Researcher: How can an antibody grip a loop-rich site where tyrosine rings invite nonpolar packing, while arginines and exposed backbone call for polar partners? The target is the beta subunit of a C-deglycosylation enzyme from Eubacteriales.

Target sequence: MDFQAYNKIFVCKENIQNVKVEGTVIGYEFKIKYPSYRGTFLSCIEELRFKMDGEEIAKDDIYFCLNNKQFLLDELPECFKEYWFVREKATVRVMKAGGIESGEHELNAFMKHRIPYTGYFGQYLVLDSDVTDRLTAE

Starting antibody Fv: VH: EVQLVQSGAEVKKPGASVKVSCKASGYIDIEDPMHWVRQAPGQGLEWIGGILPVVDEAVYRRKFQGRVTMTADTSTSTVYMELSSLRSEDTAVYYCARDEDPSGLDVWGQGTLVTVSS VL: DVQVTQSPSSLSASVGDRVTITCRSSQSLLYGIGKNYLSWYLHKPGKAPQLLIYEASTRASGVPDRFSGSGSGTDFTLTISSLQPEDFATYYCMQNLFLSFTFGQGTKVEIK

In silico complex, binder last:
């Protein structure tokens, strides 16, 4: 089975949205899905990185939002009780004053993750999911 | 409300093929993985394989590899299992089932009896 | 393939009895810290199988609370606390951590 085929669901097609707090745009957000046929625990995400329009987004500016909770990327390894169901969209919120300009943008999403369903007891398959998509910001 | 409805019983001769359909009706997402399980007379449940509609791939138990093909038609919310080179030991009731994370095989079709006799 | 073995192969019981069925896997079904990919099904002749328990211990929707599951890793148990007339059936465990899924051989629960 080609697990890389699931990369096509990684970046969701919804528009990038600016995030406002009390009239001030403090950043933007987009949605991702776990690129597998089954969900996982967040601690199985070994790396998660994003580029917007070719520029790496600093990890300290990223919040991973799932299950009505927000996580810094450095917190994910400790999130062994947080399950990401395959049908659930996670929100990636990027802190950036003024948000993102309307129009088309290029998003690169990279995830290194462990896959238990390969049958390797005690040894997970570690996959890199690397996707580049174009999304529209409104 | 959610149902999987399978095609009717089939009688086949050895060496023929059979194609069983499984149509989702009501509120079901056809992108969920779908599995086929059979029970031969006097035997337990046996997993045959599954189809993964999101990636348009199937995985089969080794003993069926080369004789089984699973496909999906998302426009009609229907999955199919075709078993070729039929033998008398393939006589069984064939079930389709939805795989929902985390519940496993939570919705089952009513079963399709396939009888292989000379 | 992962082997899944049930015990006993059959048992006779009366209405009201407590019934215990075990399931053993050749490999651990524990994923992460607490997710065990072991499920239990009830199957009656002429009817489709019915999901009873998933993740070793979680009852499926609509399943009576007399059904309970326990265990972790390689050893799992289905318990029926007070057997009812509709519970005479064959019970199967299934592992769904490793693809190809594997059913146990079944345990037939018969009326005494």
């Amino acid at each position: 089975m080609d697990f890389q085929a699931y990369n096509k669901i990684f970046v969701c097609k919804e528009n990038i949205q600016n995030v406002k707090v009390e009239g001030t745009v403090i950043g933007y957000e987009f949605k991702i899905k776990y690129p597998s046929y089954r969900g996982t625990f967040l601690s199985c995400i070994e790396e998660l990185r994003f580029k917007m329009d070719g520029e790496e987004i600093a990890k300290d500016d990223i919040y991973f939002c799932l299950n009505n909770k927000q996580f810094l990327l450095d917190e994910l390894p400790e999130c062994f009780k947080e399950y990401w169901f395959v049908r659930e969209k996670a929100t990636v919120r990027v802190m950036k004053a003024g948000g993102i300009e309307s129009g088309e943008h290029e998003l690169n999403a990279f995830m290194k993750h462990r896959i238990p369903y390969t049958g390797y007891f005690g040894q997970y398959l570690v996959l890199d999911s690397d996707v580049t998509d174009r999304l529209t910001a409104e | 409300e959610v149902q999987l409805v399978q095609s009717g019983a089939e009688v086949k001769k050895p060496g023929a093929s059979v194609k069983v359909s499984c149509k989702a009706s009501g509120y079901i997402d056809i992108e969920d993985p779908m599995h086929w399980v059979r029970q031969a007379p006097g035997q337990g449940l046996e997993w045959i394989g599954g189809i993964l509609p999101v990636v348009d791939e199937a995985v089969y138990r080794r003993k069926f590899q080369g004789r089984v093909t699973m496909t999906a038609d998302t426009s009609t919310s229907t999955v199919y299992m075709e078993l070729s080179s039929l033998r008398s030991e393939d006589t069984a009731v064939y079930y389709c089932a939805r795989d929902e994370d985390p519940s496993g095989l939570d919705v089952w079709g009513q079963g399709t009896l396939v009888t292989v006799s000379s | 393939d992962v082997q899944v073995t049930q015990s006993p192969s059959s048992l006779s019981a009366s209405v009201g009895d407590r019934v215990t069925i075990t399931c053993r896997s050749s490999q651990s079904l524990l994923y992460g810290i607490g997710k065990n990919y072991l499920s239990w099904y009830l199957h009656k002749p002429g009817k489709a199988p019915q999901l009873l328990i998933y993740e070793a211990s979680t009852r499926a929707s609509g399943v009576p609370d007399r059904f309970s599951g326990s265990g972790s890793g390689t050893d799992f148990t289905l318990t029926i606390s007070s057997l009812q007339p509709e519970d005479f059936a064959t019970y199967y465990c299934m592992q769904n951590l490793f693809l190809s899924f594997t059913f146990g051989q079944g345990t037939k629960v018969e009326i005494k």

Modeller: Every structure and binding effect here is computed rather than measured. H: and L: mark the antibody's heavy and light chains, target residues have no prefix, and numbering is sequential along each chain. Each replacement is made in the best design so far, the reference, and compared with it.

Researcher: The first round is H:P33L, in CDR-H1, where proline grazes Tyr37. Should it bind worse than the start?

Modeller: No, it is predicted to bind better and becomes the reference. Leucine only brushes Tyr6, but the pose shifts: H:Glu57 gains a salt bridge with Lys8, while H:Asp101 loses hydrogen bonds. The benefit may come from that repositioning.

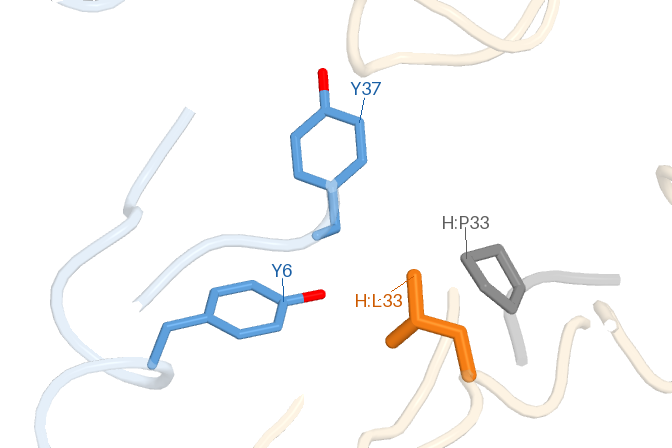
H:P33L near Tyr6 and Tyr37, with the old side chain gray, the new one orange and target residues blue. Here and below, any dashes link polar atoms that lie close in one sampled model; a bond that most other predictions lack is treated as absent in the text.

Researcher: H:Leu52, in CDR-H2, rests against Tyr6. Could H:L52I boost binding?

Modeller: No, predicted binding falls, so leucine stays. Isoleucine still meets Tyr6, but branching nearer the backbone may fit less well.

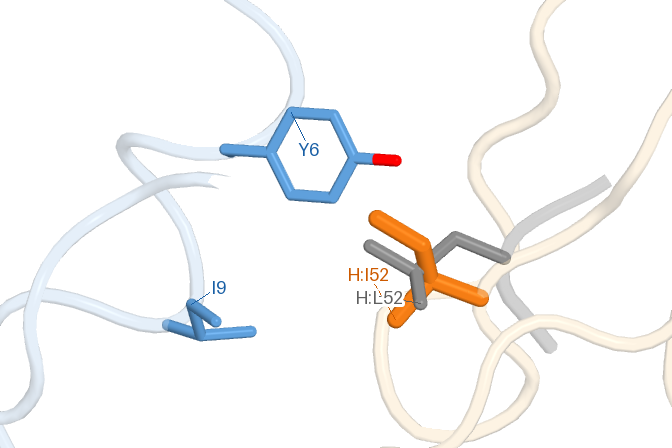
H:L52I beside Tyr6 and Ile9.

Researcher: L:Ile33, in CDR-L1, lies against Tyr83 and Phe85. What would you anticipate from L:I33M?

Modeller: Essentially no predicted change, so isoleucine stays. Methionine covers the same rings, suggesting either nonpolar side chain serves.

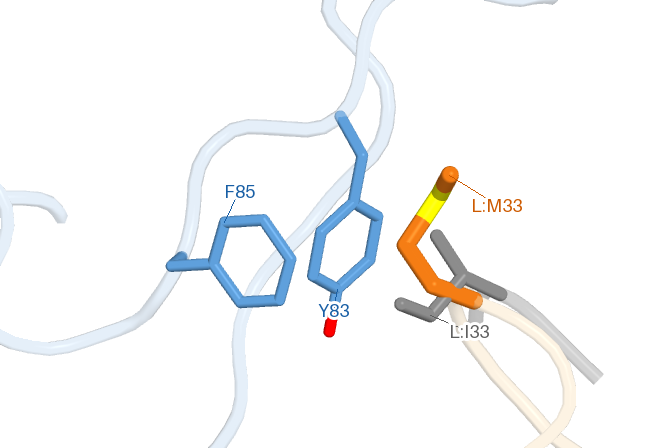
L:I33M beside Tyr83 and Phe85.

Researcher: H:Asp101, in CDR-H3, forms a salt bridge with Arg38. Should H:D101I bind worse than the reference?

Modeller: No, it is predicted to bind about as well, and the reference stands. Isoleucine only skims Tyr37, Arg38, Val86 and Arg87, so the bridge apparently adds little overall.

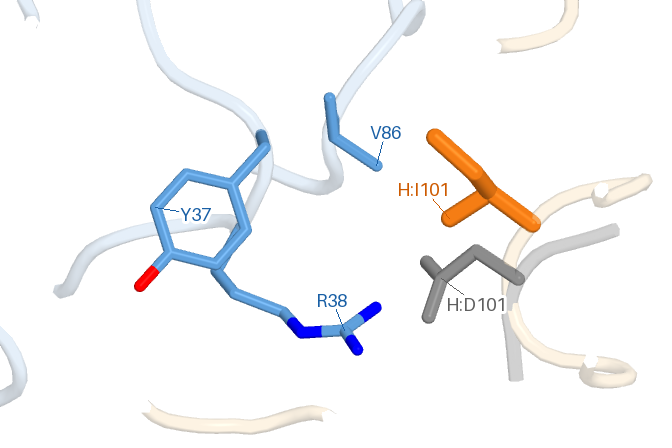
H:D101I with Tyr37, Arg38 and Val86.

Researcher: L:Leu97, in CDR-L3, contacts Tyr117 and hydrogen-bonds through its backbone to Tyr37. Could L:L97D strengthen binding?

Modeller: No, modelled binding weakens, and leucine is kept. Aspartate hardly reaches Arg38 or Tyr117, the pose moves, and H:Glu57 loses its bridge to Lys8. A short, charged group is probably a poor substitute against an aromatic ring.

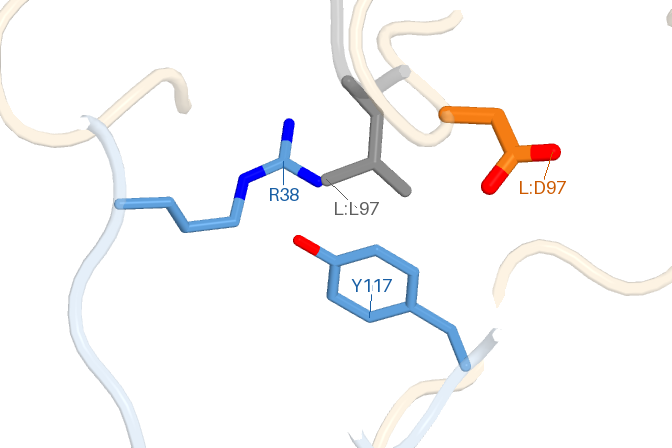
L:L97D with Arg38 and Tyr117.

Researcher: H:Ile30, in CDR-H1, makes no lasting target contact. What do you expect from H:I30E?

Modeller: A predicted improvement, which is carried forward. Glutamate makes no lasting contact either, though neighboring H:Glu31 now leans on Arg87. Extra negative charge may suit that region, but the contacts leave the cause unclear.

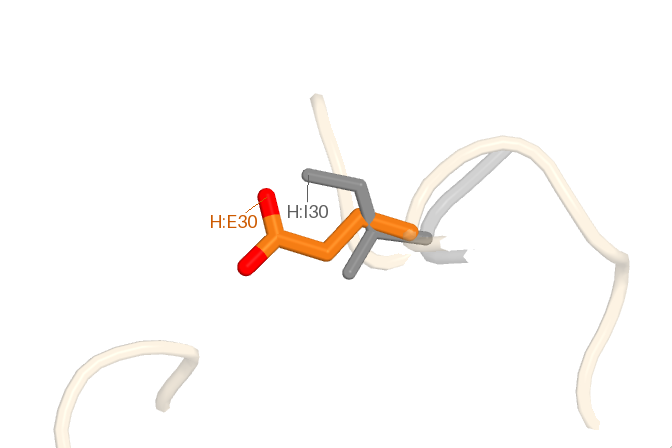
H:I30E, with no target residue close enough to draw.

Researcher: This round returns to H:Leu52, against Tyr6. Should H:L52V bind worse?

Modeller: Yes, it is predicted to be worse, so it is dropped. Valine keeps Tyr6, but the pose shifts, parting H:Glu57 from Lys8 and H:Glu31 from Arg87 despite gains nearby. Valine and isoleucine both branch at the beta carbon, which suggests that leucine's shape matters.

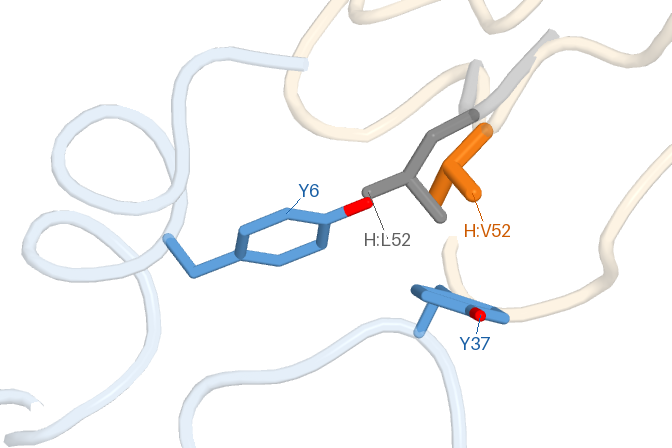
H:L52V with Tyr6 and Tyr37, the old binder laid onto the new pose.

Researcher: L:Tyr31, in CDR-L1, nestles among Gly39, Tyr83, Pro116 and Tyr117, and hydrogen-bonds to the Gly39 backbone. Could L:Y31G improve binding?

Modeller: No, predicted binding is far worse, and tyrosine stays. No reliable pose emerges, so the new contacts are unknown. Removing the ring probably removes an anchor spanning several target loops.

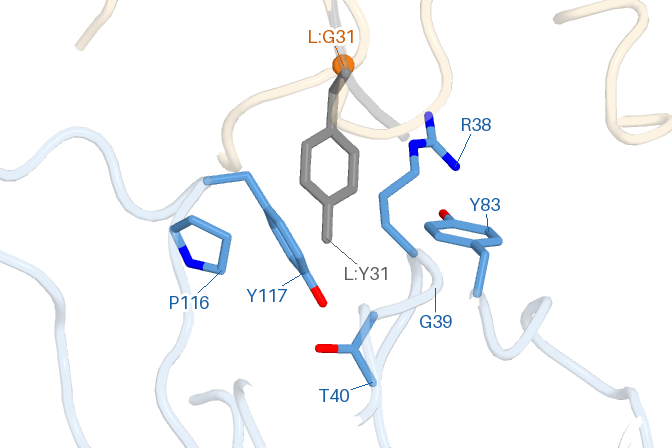
L:Y31G laid onto the earlier design's pose, with Arg38, Gly39, Thr40, Tyr83, Pro116 and Tyr117.

Researcher: H:Pro102, in CDR-H3, has no consistent contact in the reference. What would H:P102N do?

Modeller: It improves predicted binding and joins the reference. Asparagine lies against Tyr37 and hydrogen-bonds to that residue's backbone and to Arg87, while its own backbone bonds to Arg38. H:Leu33 and H:Asp99 also gain contacts with Tyr37, although light-chain backbone bonds to it are lost. Proline cannot donate hydrogen bonds, so asparagine plausibly suits this polar stretch better.

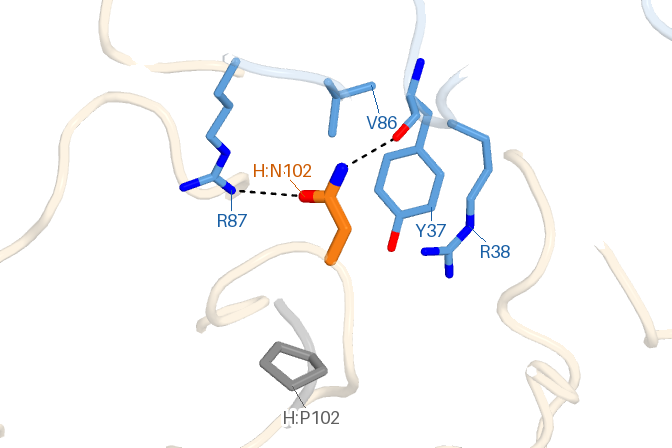
H:P102N with Tyr37, Arg38, Val86 and Arg87, the old binder laid onto the new pose.

Researcher: L:Phe98, in CDR-L3, touches Met1 and Tyr117. Should L:F98M weaken binding?

Modeller: No, it is predicted to bind better, and it is retained. Methionine keeps Tyr117 and trades Met1 for Thr118. A flexible chain may follow this loop more closely than a rigid ring.

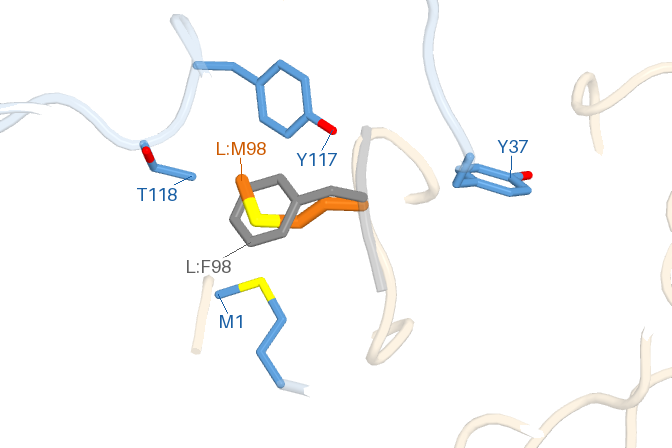
L:F98M with Met1, Tyr37, Tyr117 and Thr118.

Researcher: The antibody's L:Tyr37, in CDR-L1, sits against the target's Arg38. Could L:Y37P boost binding?

Modeller: No, computed binding declines, so tyrosine remains. Proline still meets Arg38 and L:Met98 gains contacts, but L:Tyr31 loses packing against Gly39 and Tyr83, and L:Gln27 loses its bond to the Tyr117 backbone. Proline may distort the antibody loop.

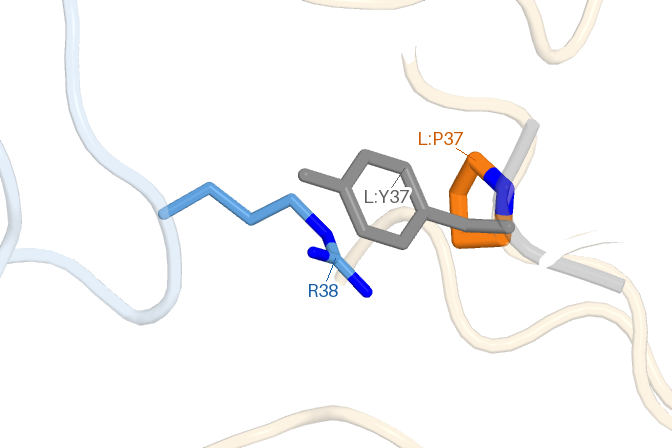
L:Y37P beside Arg38.

Researcher: H:Asp101 now only grazes Arg87. What would you anticipate from H:D101E?

Modeller: Predicted binding stays about level, and aspartate is kept. Glutamate also just brushes Arg87. Together with the isoleucine result, this suggests a tolerant position.

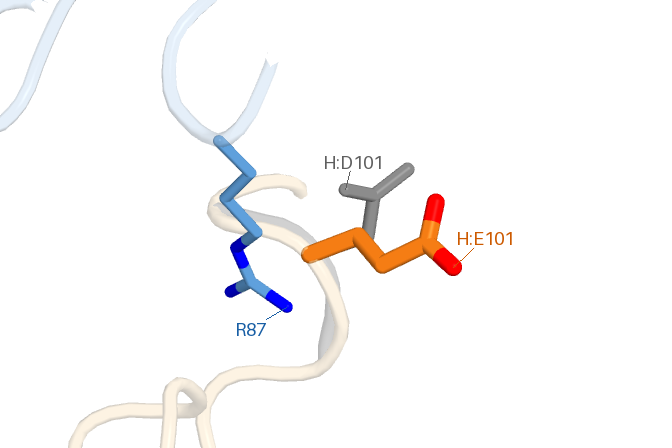
H:D101E beside Arg87.

Researcher: L:Met98 lies along Tyr117 and Thr118. Should L:M98Y bind worse than the reference?

Modeller: Yes, far worse in the prediction, so methionine stays. Tyrosine keeps both partners and light-chain backbone bonds to the target's Tyr37 return, but H:Leu33 and H:Asp99 lose their hold on that residue. Both rings trail methionine here, perhaps because their bulk hinders how the antibody seats.

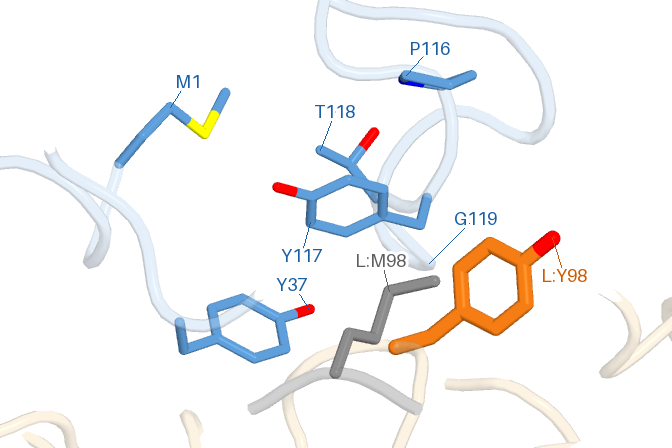
L:M98Y with Met1, Tyr37, Pro116, Tyr117, Thr118 and Gly119.

Researcher: H:Asp99, in CDR-H3, presses against the target's Tyr37 and hydrogen-bonds to it. Could H:D99Q strengthen binding?

Modeller: No, predicted binding drops sharply, and the reference stands. Glutamine only skims Arg38 and Arg87. H:Asn102 loses its Tyr37 contacts and swaps its backbone bond to Arg38 for another hydrogen bond there. The longer, neutral side chain probably disrupts a closely fitted network.

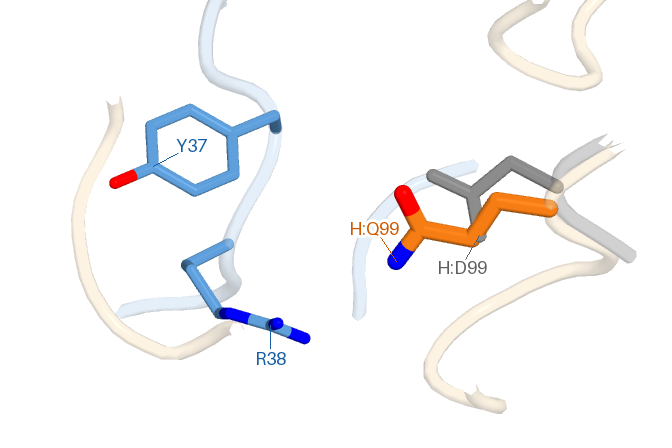
H:D99Q with Tyr37 and Arg38.

Researcher: Which design is best overall?

Modeller: The one carrying H:P33L, H:I30E, H:P102N and L:F98M. It is predicted to bind far better than the start, with a confidently modelled interface.

Final sequence: VH: EVQLVQSGAEVKKPGASVKVSCKASGYIDEEDLMHWVRQAPGQGLEWIGGILPVVDEAVYRRKFQGRVTMTADTSTSTVYMELSSLRSEDTAVYYCARDEDNSGLDVWGQGTLVTVSS VL: DVQVTQSPSSLSASVGDRVTITCRSSQSLLYGIGKNYLSWYLHKPGKAPQLLIYEASTRASGVPDRFSGSGSGTDFTLTISSLQPEDFATYYCMQNLMLSFTFGQGTKVEIK

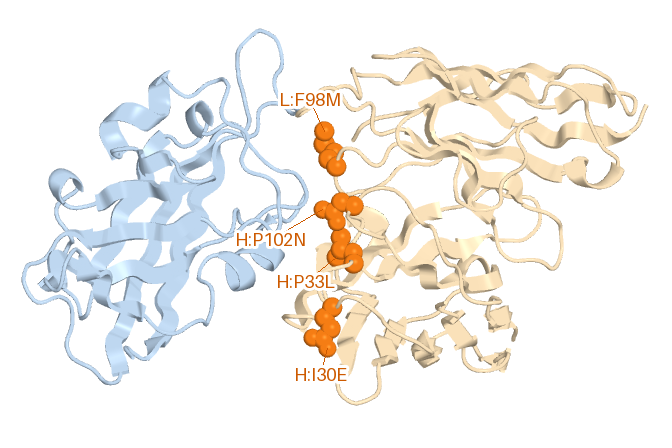
The final complex, with the target pale blue, the binder pale orange and side chains that differ from the start as orange spheres.

Researcher: What does this target want from a binder?

Modeller: The predictions favor short polar side chains, H:Asp99 and H:Asn102, at the target's Tyr37 and Arg38 loop, with H:Leu33 alongside. They favor aromatic L:Tyr31 across the target loops, L:Tyr37 against Arg38, H:Leu52 against Tyr6, and nonpolar L:Leu97 and flexible L:Met98 against Tyr117.

Acidic residues complete the modelled interface: H:Asp29 and H:Asp32 pair with Arg87, H:Glu31 with Lys33, and H:Glu57 with Lys8, though none is tested by replacement. H:Glu30 seems to help indirectly, while H:Asp101 and L:Ile33 tolerate the alternatives tried.

The predictions argue most strongly against glycine in place of L:Tyr31, tyrosine for L:Met98 and glutamine for H:Asp99. They also disfavor beta-branched replacements for H:Leu52, aspartate for L:Leu97 and proline for L:Tyr37.